Engineer: The target is the transcription antitermination protein NusB from Nitrosococcus oceani.

Target sequence: MSNRRSKARTAALQGLYQWQLMGQDVDKIDIEFIVQDIRGIDHAYFQELLRGVPQRQGELDECLGPFLDRPINEVDPVECAILRIGAFELLCRPEIPYRVVLNEAIELAKRFGAEHGHRYVNGILDKVAQKVRATEFRSRALRRRLQT

Starting minibinder: GAEELLRRLLEMRRRVDSVEFPEFERLRRLVKKEIPSMSPDSRKKIAKAMGDLVMAVADARERKAAAAQ

Modelled complex:
Amino acid sequence: MSNRRSKARTAALQGLYQWQLMGQDVDKIDIEFIVQDIRGIDHAYFQELLRGVPQRQGELDECLGPFLDRPINEVDPVECAILRIGAFELLCRPEIPYRVVLNEAIELAKRFGAEHGHRYVNGILDKVAQKVRATEFRSRALRRRLQT
Amino acid sequence: GAEELLRRLLEMRRRVDSVEFPEFERLRRLVKKEIPSMSPDSRKKIAKAMGDLVMAVADARERKAAAAQ
Repeated sequence: MSNRRSKARTAALQGLYQWQLMGQDVDKIDIEFIVQDIRGIDHAYFQELLRGVPQRQGELDECLGPFLDRPINEVDPVECAILRIGAFELLCRPEIPYRVVLNEAIELAKRFGAEHGHRYVNGILDKVAQKVRATEFRSRALRRRLQT
Repeated sequence: GAEELLRRLLEMRRRVDSVEFPEFERLRRLVKKEIPSMSPDSRKKIAKAMGDLVMAVADARERKAAAAQ
């Protein structure tokens, strides 16, 4: 059931939002302090997002940057955290279908973001997915032929 | 300052079921503007309180939507 991962994304959003407000230092957030009621979540996935996004922030921001209409530090912290989670999943979790990544990000934006934030998030992550996941749509048989 | 902002965040959290969304949005925008000028300790307290409030507001809005159905 995917609800456990959806809850893990929500918990990660809470932690990453705080991390961003604190200045986005590479220092770890107090995970125990942030996640007080995590029943029914995928704990391993929560940890992966909460630690992985800050560790890879430079790569994620470079991935998002070409599609932003403003500097990433001017993006609202809620939408920014959602975008970084989405970019992380698109880049680092190829087994998660890009449609799932986008749908989960849109749901987070509807629940926690500004009134029109979900359209903003969708537009950016769709462009990221087209670029980053395009190489995964190429025929594997074609690639093998080219190696000869 | 940071002390007044923290007091406002904690107060709004306590009465979250009666908070109107524009009031919440106004406070959230103020936090974003003010937090870069705060000390590290103040920033941590404000970030935690703001994060808790965001979650609580979302939960309250979901409860209101469910009750309306």

Analyst: All complexes here are modelled, so structures and binding outcomes are predictions, not measurements.

Engineer: What does E25→M do in the binder's second helix?

Analyst: E25 only grazes target A114. The mutant ranks higher and becomes the best design so far. M25 rests against A114, while binder R28 gains contact with target V78 and a hydrogen bond to the target's F112 backbone. Methionine probably suits the nonpolar alanine better than a carboxylate does.

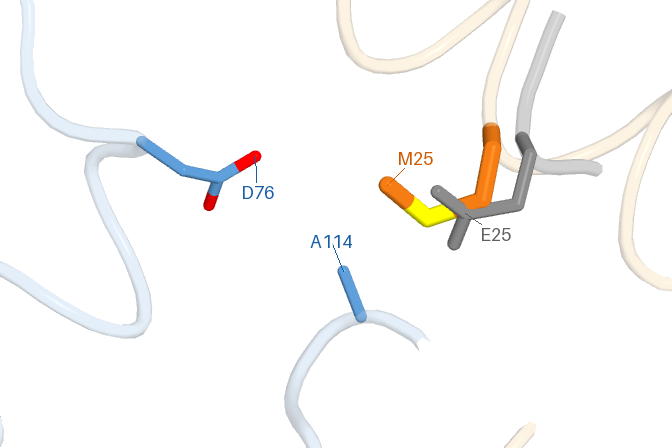
E25→M near target D76 and A114, with the old side chain gray, the new one orange and target residues blue. Throughout, dashed lines are the polar contacts of just the one model drawn; only those that persist from model to model count as bonds in the text.

Engineer: And adding M38→F/V54→I?

Analyst: M38, in a loop, has no lasting target contact; V54, in helix 3, lies against target Y17 and F112. Predicted binding is improved, and both substitutions carry forward. F38 makes no stable contact either, I54 keeps both aromatic partners, and binder A47 loses target M22. Isoleucine may fill the space better, but neither substitution is tested alone.

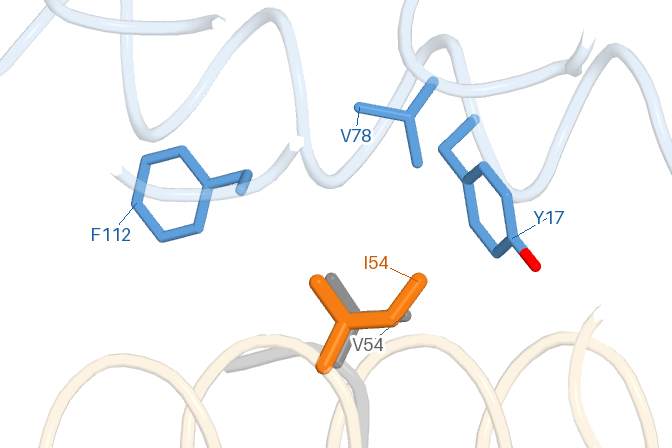
V54→I with target Y17, V78 and F112.

Engineer: What about P40→D in helix 3?

Analyst: P40 has no consistent partner on the target. The substitution is predicted to be neutral and is not kept. D40 just brushes target M22, probably too lightly to matter.

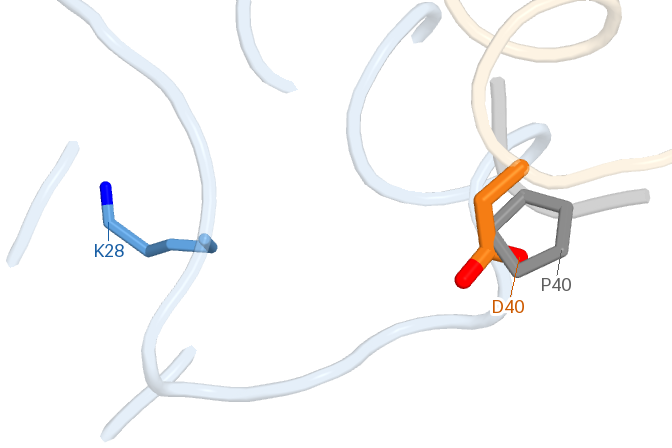
P40→D with target K28.

Engineer: Suppose K48→G removes a side chain from that helix.

Analyst: K48 leans on target F33. Predicted binding is essentially unchanged, and lysine stays. Glycine gives up F33 and scarcely reaches target Q18, which suggests the F33 contact contributes little.

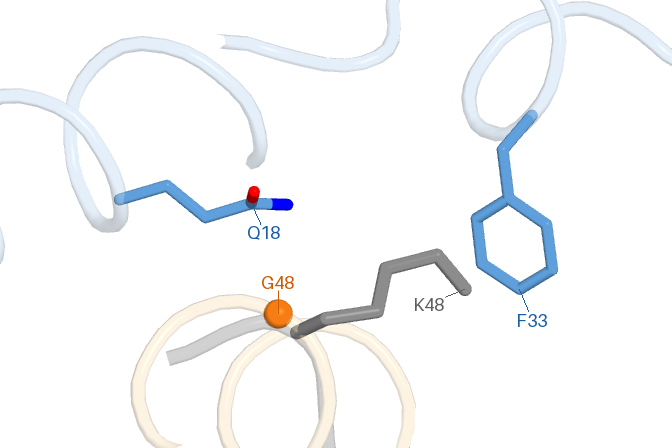
K48→G with target Q18 and F33.

Engineer: How does R28→H/M50→L fare?

Analyst: From helix 2, R28 forms salt bridges with target D76 and E79, touches V78 and hydrogen-bonds to the F112 backbone. M50, in helix 3, meets target Y17 and L21. The modelled interaction gets far weaker, so the pair is dropped. H28 trades all of arginine's partners for target Y17 and P77, hydrogen-bonding to the tyrosine, while L50 keeps methionine's. The likely cost is that shorter, mostly uncharged histidine cannot pair with the acids, though leucine may contribute.

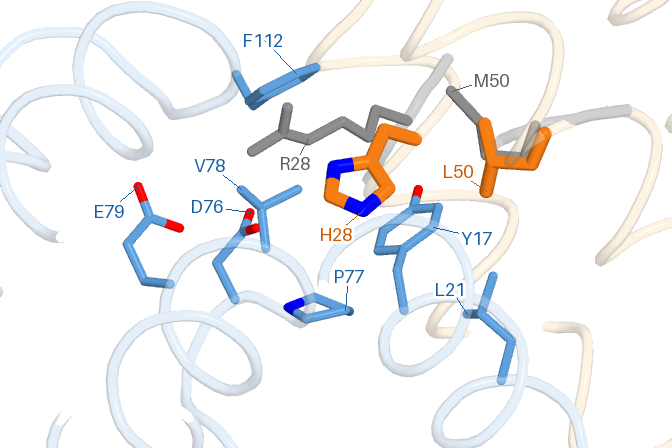
R28→H/M50→L with target Y17, L21, D76, E79 and F112 among the residues drawn.

Engineer: And M50→Y by itself?

Analyst: M50 sits against target Y17 and L21. This mutant ranks about level with the best design so far, which stands. Tyrosine holds the same partners, and binder K32 and A47 gain packing contacts, perhaps offsetting losses that include binder R28's links to target V78 and E79.

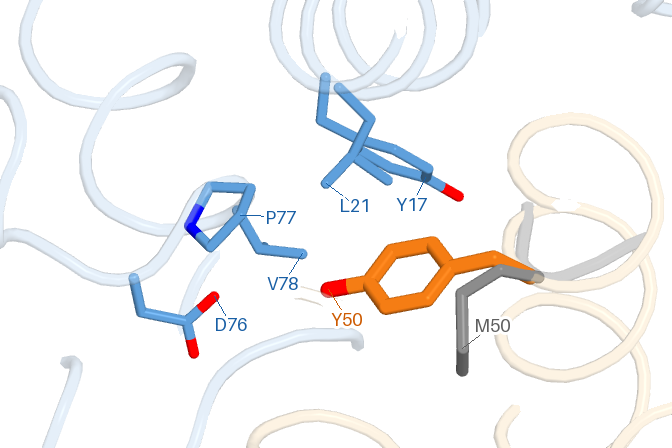
M50→Y with target Y17, L21, D76, P77 and V78.

Engineer: What happens with K48→L/E62→W, both in helix 3?

Analyst: K48 contacts target F33, and E62 makes a salt bridge with target R111. The pair is expected to reduce affinity and is set aside. L48 still reaches F33, but W62 finds no regular partner. Since position 48 tolerates even glycine, the lost charge pair is the likelier cause.

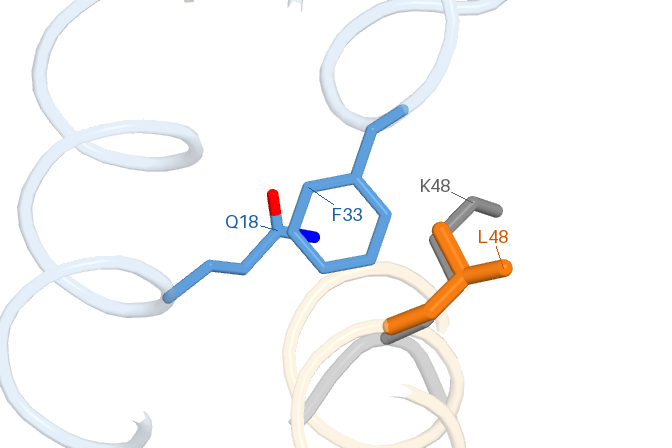
K48→L with target Q18 and F33.

Engineer: How about F21→Y/A47→T?

Analyst: F21, in helix 2, skims target G113 and E115; A47, in helix 3, nestles against target Q18 and L21. The ranking hardly moves, and neither is retained. Y21 hydrogen-bonds to the G113 backbone, T47 adds target M22, and binder R43 hydrogen-bonds to the L21 backbone. These contacts don't explain the lack of a gain.

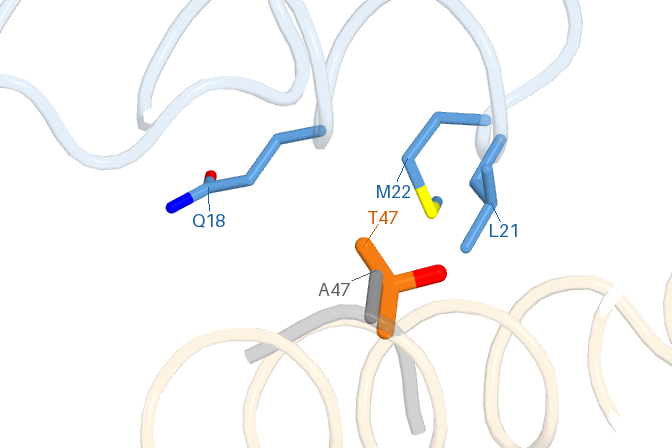
A47→T with target Q18, L21 and M22.

Engineer: What does an aromatic ring do in K48→F?

Analyst: The lysine's partner is target F33. The modelled interaction is about as strong as before, so K48 remains. Phenylalanine lies against target Q18 and M22 instead, possibly exchanging one modest contact for another.

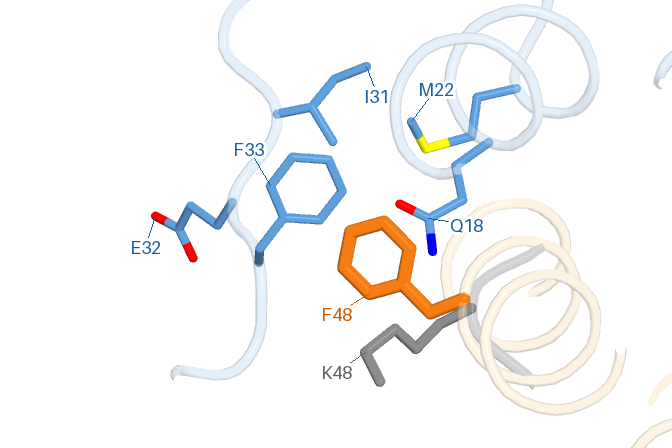
K48→F with target Q18, M22, I31, E32 and F33.

Engineer: And R43→K, early in helix 3?

Analyst: R43 rests on target M22. No real change in affinity is expected, and arginine stays. Lysine preserves both the contact and the positive charge, so the guanidinium group seems dispensable here.

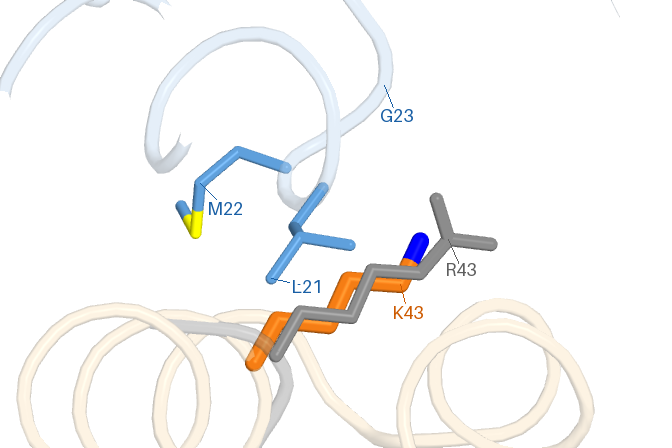
R43→K with target L21, M22 and G23.

Engineer: What comes of I54→Y/A58→D?

Analyst: These helix 3 residues both touch target F112, and I54 also meets Y17. The mutant ranks far lower and is discarded. Y54 adds target V78 and a hydrogen bond to the F112 backbone, and D58 forms a salt bridge with target R111. However, binder M55 loses F112 and binder K48 loses target F33. Extra bulk, or a charge beside an aromatic ring, may disturb the fit; the two effects can't be separated.

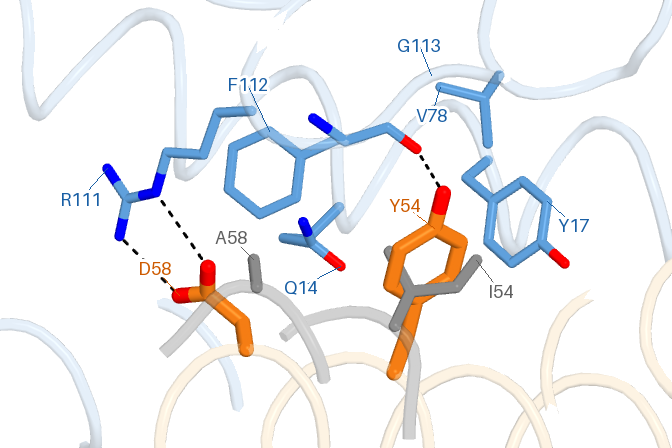
I54→Y/A58→D with target Q14, Y17, V78, R111, F112 and G113.

Engineer: What about reversing a charge in helix 3 with K44→E?

Analyst: In the best design so far, K44 lies along target M22. The substitution is predicted to be beneficial and carries forward. E44 keeps M22, binder K48 gains a salt bridge with target D30, and the backbone of binder P40 hydrogen-bonds to target Q24. The benefit may be indirect, with removal of this lysine letting its neighbours settle against the target.

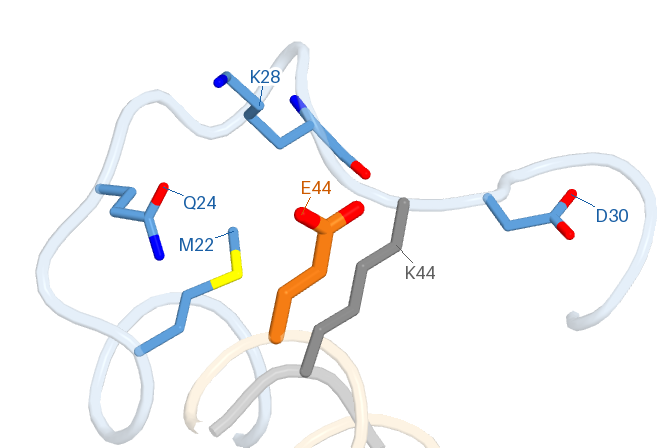
K44→E with target M22, Q24, K28 and D30.

Engineer: On that background, how does K32→H do in helix 2?

Analyst: K32 presses against target P77. Predicted binding stays about the same, so histidine is not adopted. It keeps P77 and adds packing and a hydrogen bond with target Y17. That bond may only repay the cost of displacing water.

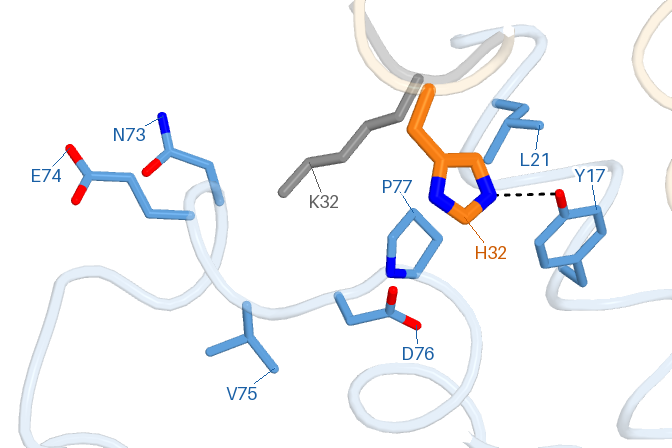
K32→H with target Y17, L21 and N73 through P77.

Engineer: What if position 44 changes again, with E44→V?

Analyst: E44 contacts target M22. The two designs rank alike, and glutamate remains. Valine also meets M22, while binder A47 loses target L21. A negative charge therefore looks unnecessary, which fits the idea that losing lysine is what helps.

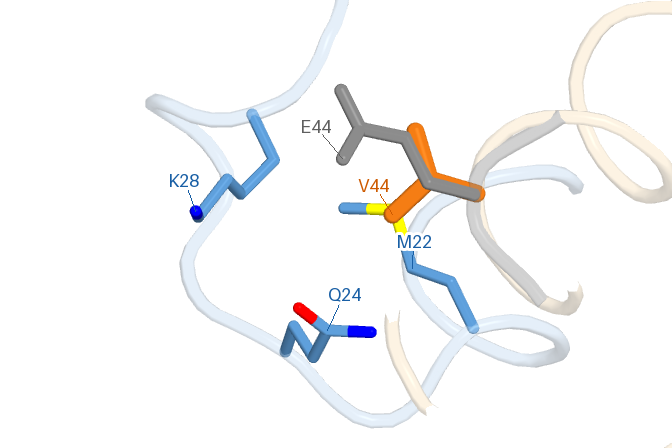
E44→V with target M22, Q24 and K28.

Engineer: And A47→S?

Analyst: A47 sits beside target Q18 and L21. The prediction is neutral, and alanine is kept. Serine holds only Q18, which binder K48 now touches too. Together with the threonine mutant, this suggests the site accepts a small polar side chain.

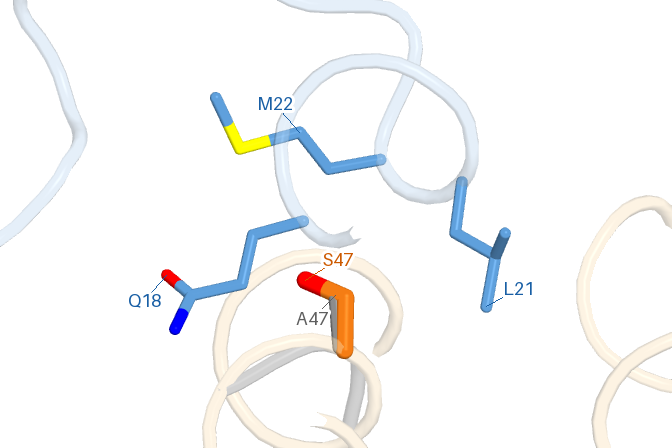
A47→S with target Q18, L21 and M22.

Engineer: How does A58→L compare?

Analyst: A58 puts its methyl group against target F112. Predicted binding is sharply reduced, so leucine is rejected. L58 touches both target R111 and F112, and binder M55 gains target T10, but binder R28 loses its salt bridge with target E79. A larger side chain here may shift the binder enough to disturb contacts elsewhere.

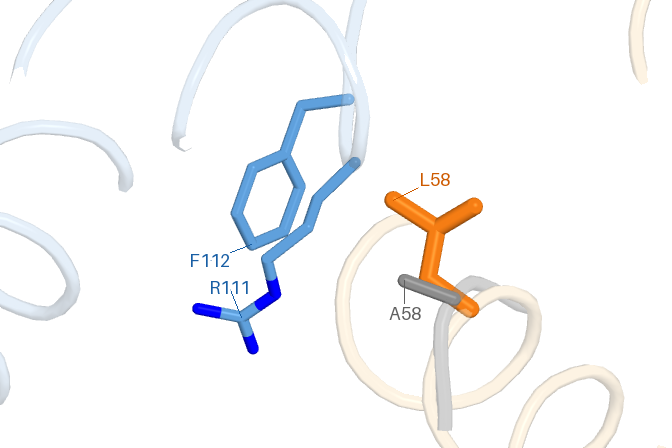
A58→L with target R111 and F112.

Engineer: What does K32→I give?

Analyst: K32 has target P77 as its partner. Expected affinity is roughly unchanged, and the best design so far stands. Isoleucine covers P77 as lysine and histidine do, so this contact apparently needs no charge.

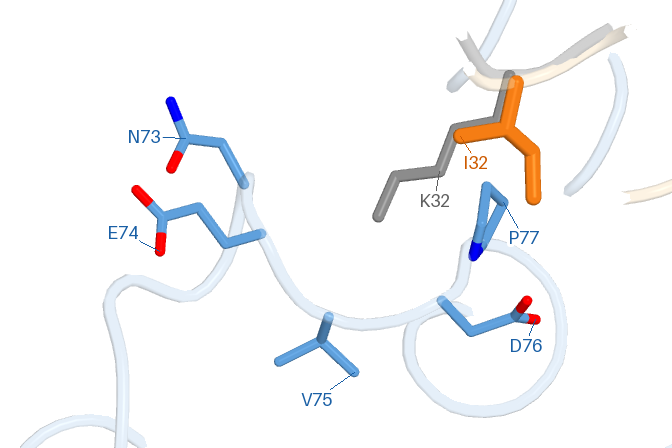
K32→I with target N73, E74, V75, D76 and P77.

Engineer: And M55→S in helix 3?

Analyst: M55 spans target Q14 and F112. The substitution is predicted to be deleterious and is left out. Serine hydrogen-bonds to Q14, as does the backbone of binder D52, but it no longer reaches F112. Those polar bonds seem a poor exchange for a long nonpolar side chain against the ring.

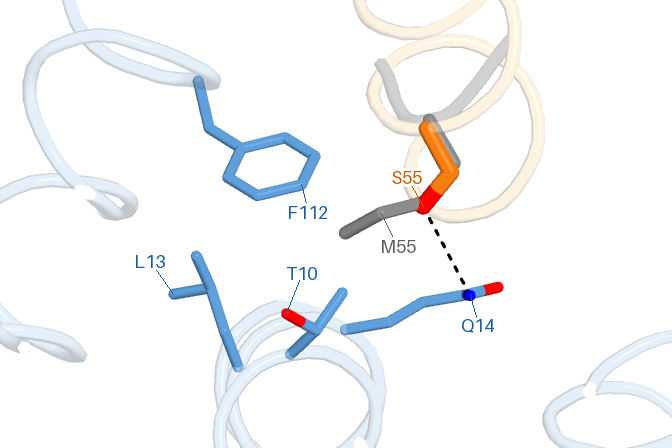
M55→S with target T10, L13, Q14 and F112.

Engineer: What about A58→W?

Analyst: A58 abuts target F112. The modelled interaction gets weaker, and alanine stays. Tryptophan contacts target R111 and F112, and binder E44 gains target K28, but the salt bridge from binder E62 to R111 disappears. Crowding is again plausible, although size alone can't explain why leucine fares worse.

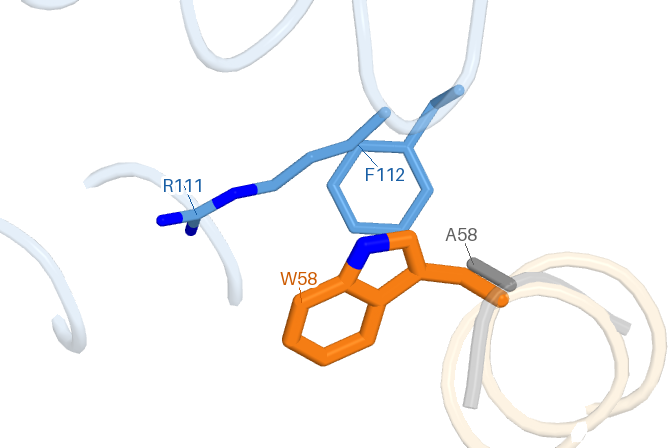
A58→W with target R111 and F112.

Engineer: Which design ranks highest overall?

Analyst: The one carrying E25→M/M38→F/K44→E/V54→I. It ranks far above the start, and its interface is predicted with confidence.

Its sequence is: GAEELLRRLLEMRRRVDSVEFPEFMRLRRLVKKEIPSFSPDSREKIAKAMGDLIMAVADARERKAAAAQ

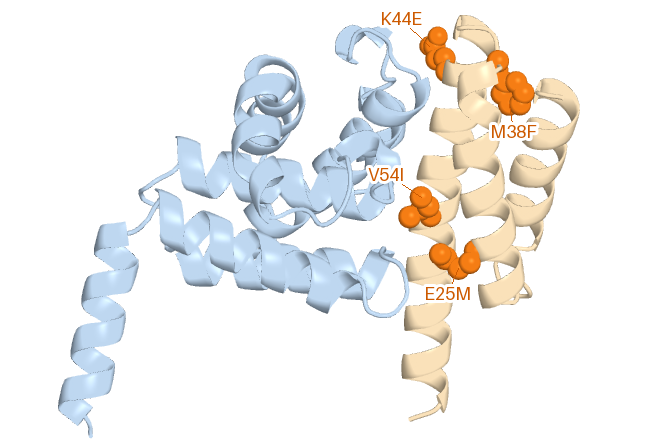
The whole final complex, with the target pale blue, the binder pale orange and side chains that differ from the start as orange spheres.

Engineer: So what does this target want from a binder?

Analyst: The predictions favor a nonpolar core flanked by charge pairs. Binder M50, I54, M55 and A58 cover target Y17 and F112, while binder I35 meets target L21 and binder M25 meets target A114. Methionine is preferred over glutamate at 25 and over serine at 55. Position 54 suits a branched aliphatic side chain, 50 accepts methionine or tyrosine, and 58 does best with alanine.

Around that core, the models favor binder R28 facing target D76 and E79, and binder E62 facing target R111, though the evidence for both comes from double substitutions. At binder position 44, glutamate or valine is preferable to lysine. Positions 32, 40, 43, 47 and 48 tolerate the alternatives tried, although those at 48 all precede its salt bridge with target D30.

The changes to avoid, by these predictions, are enlarging binder position 58, cutting 55 down to a small polar residue, and giving up the salt bridges at 28 or 62, even when the replacement makes new contacts.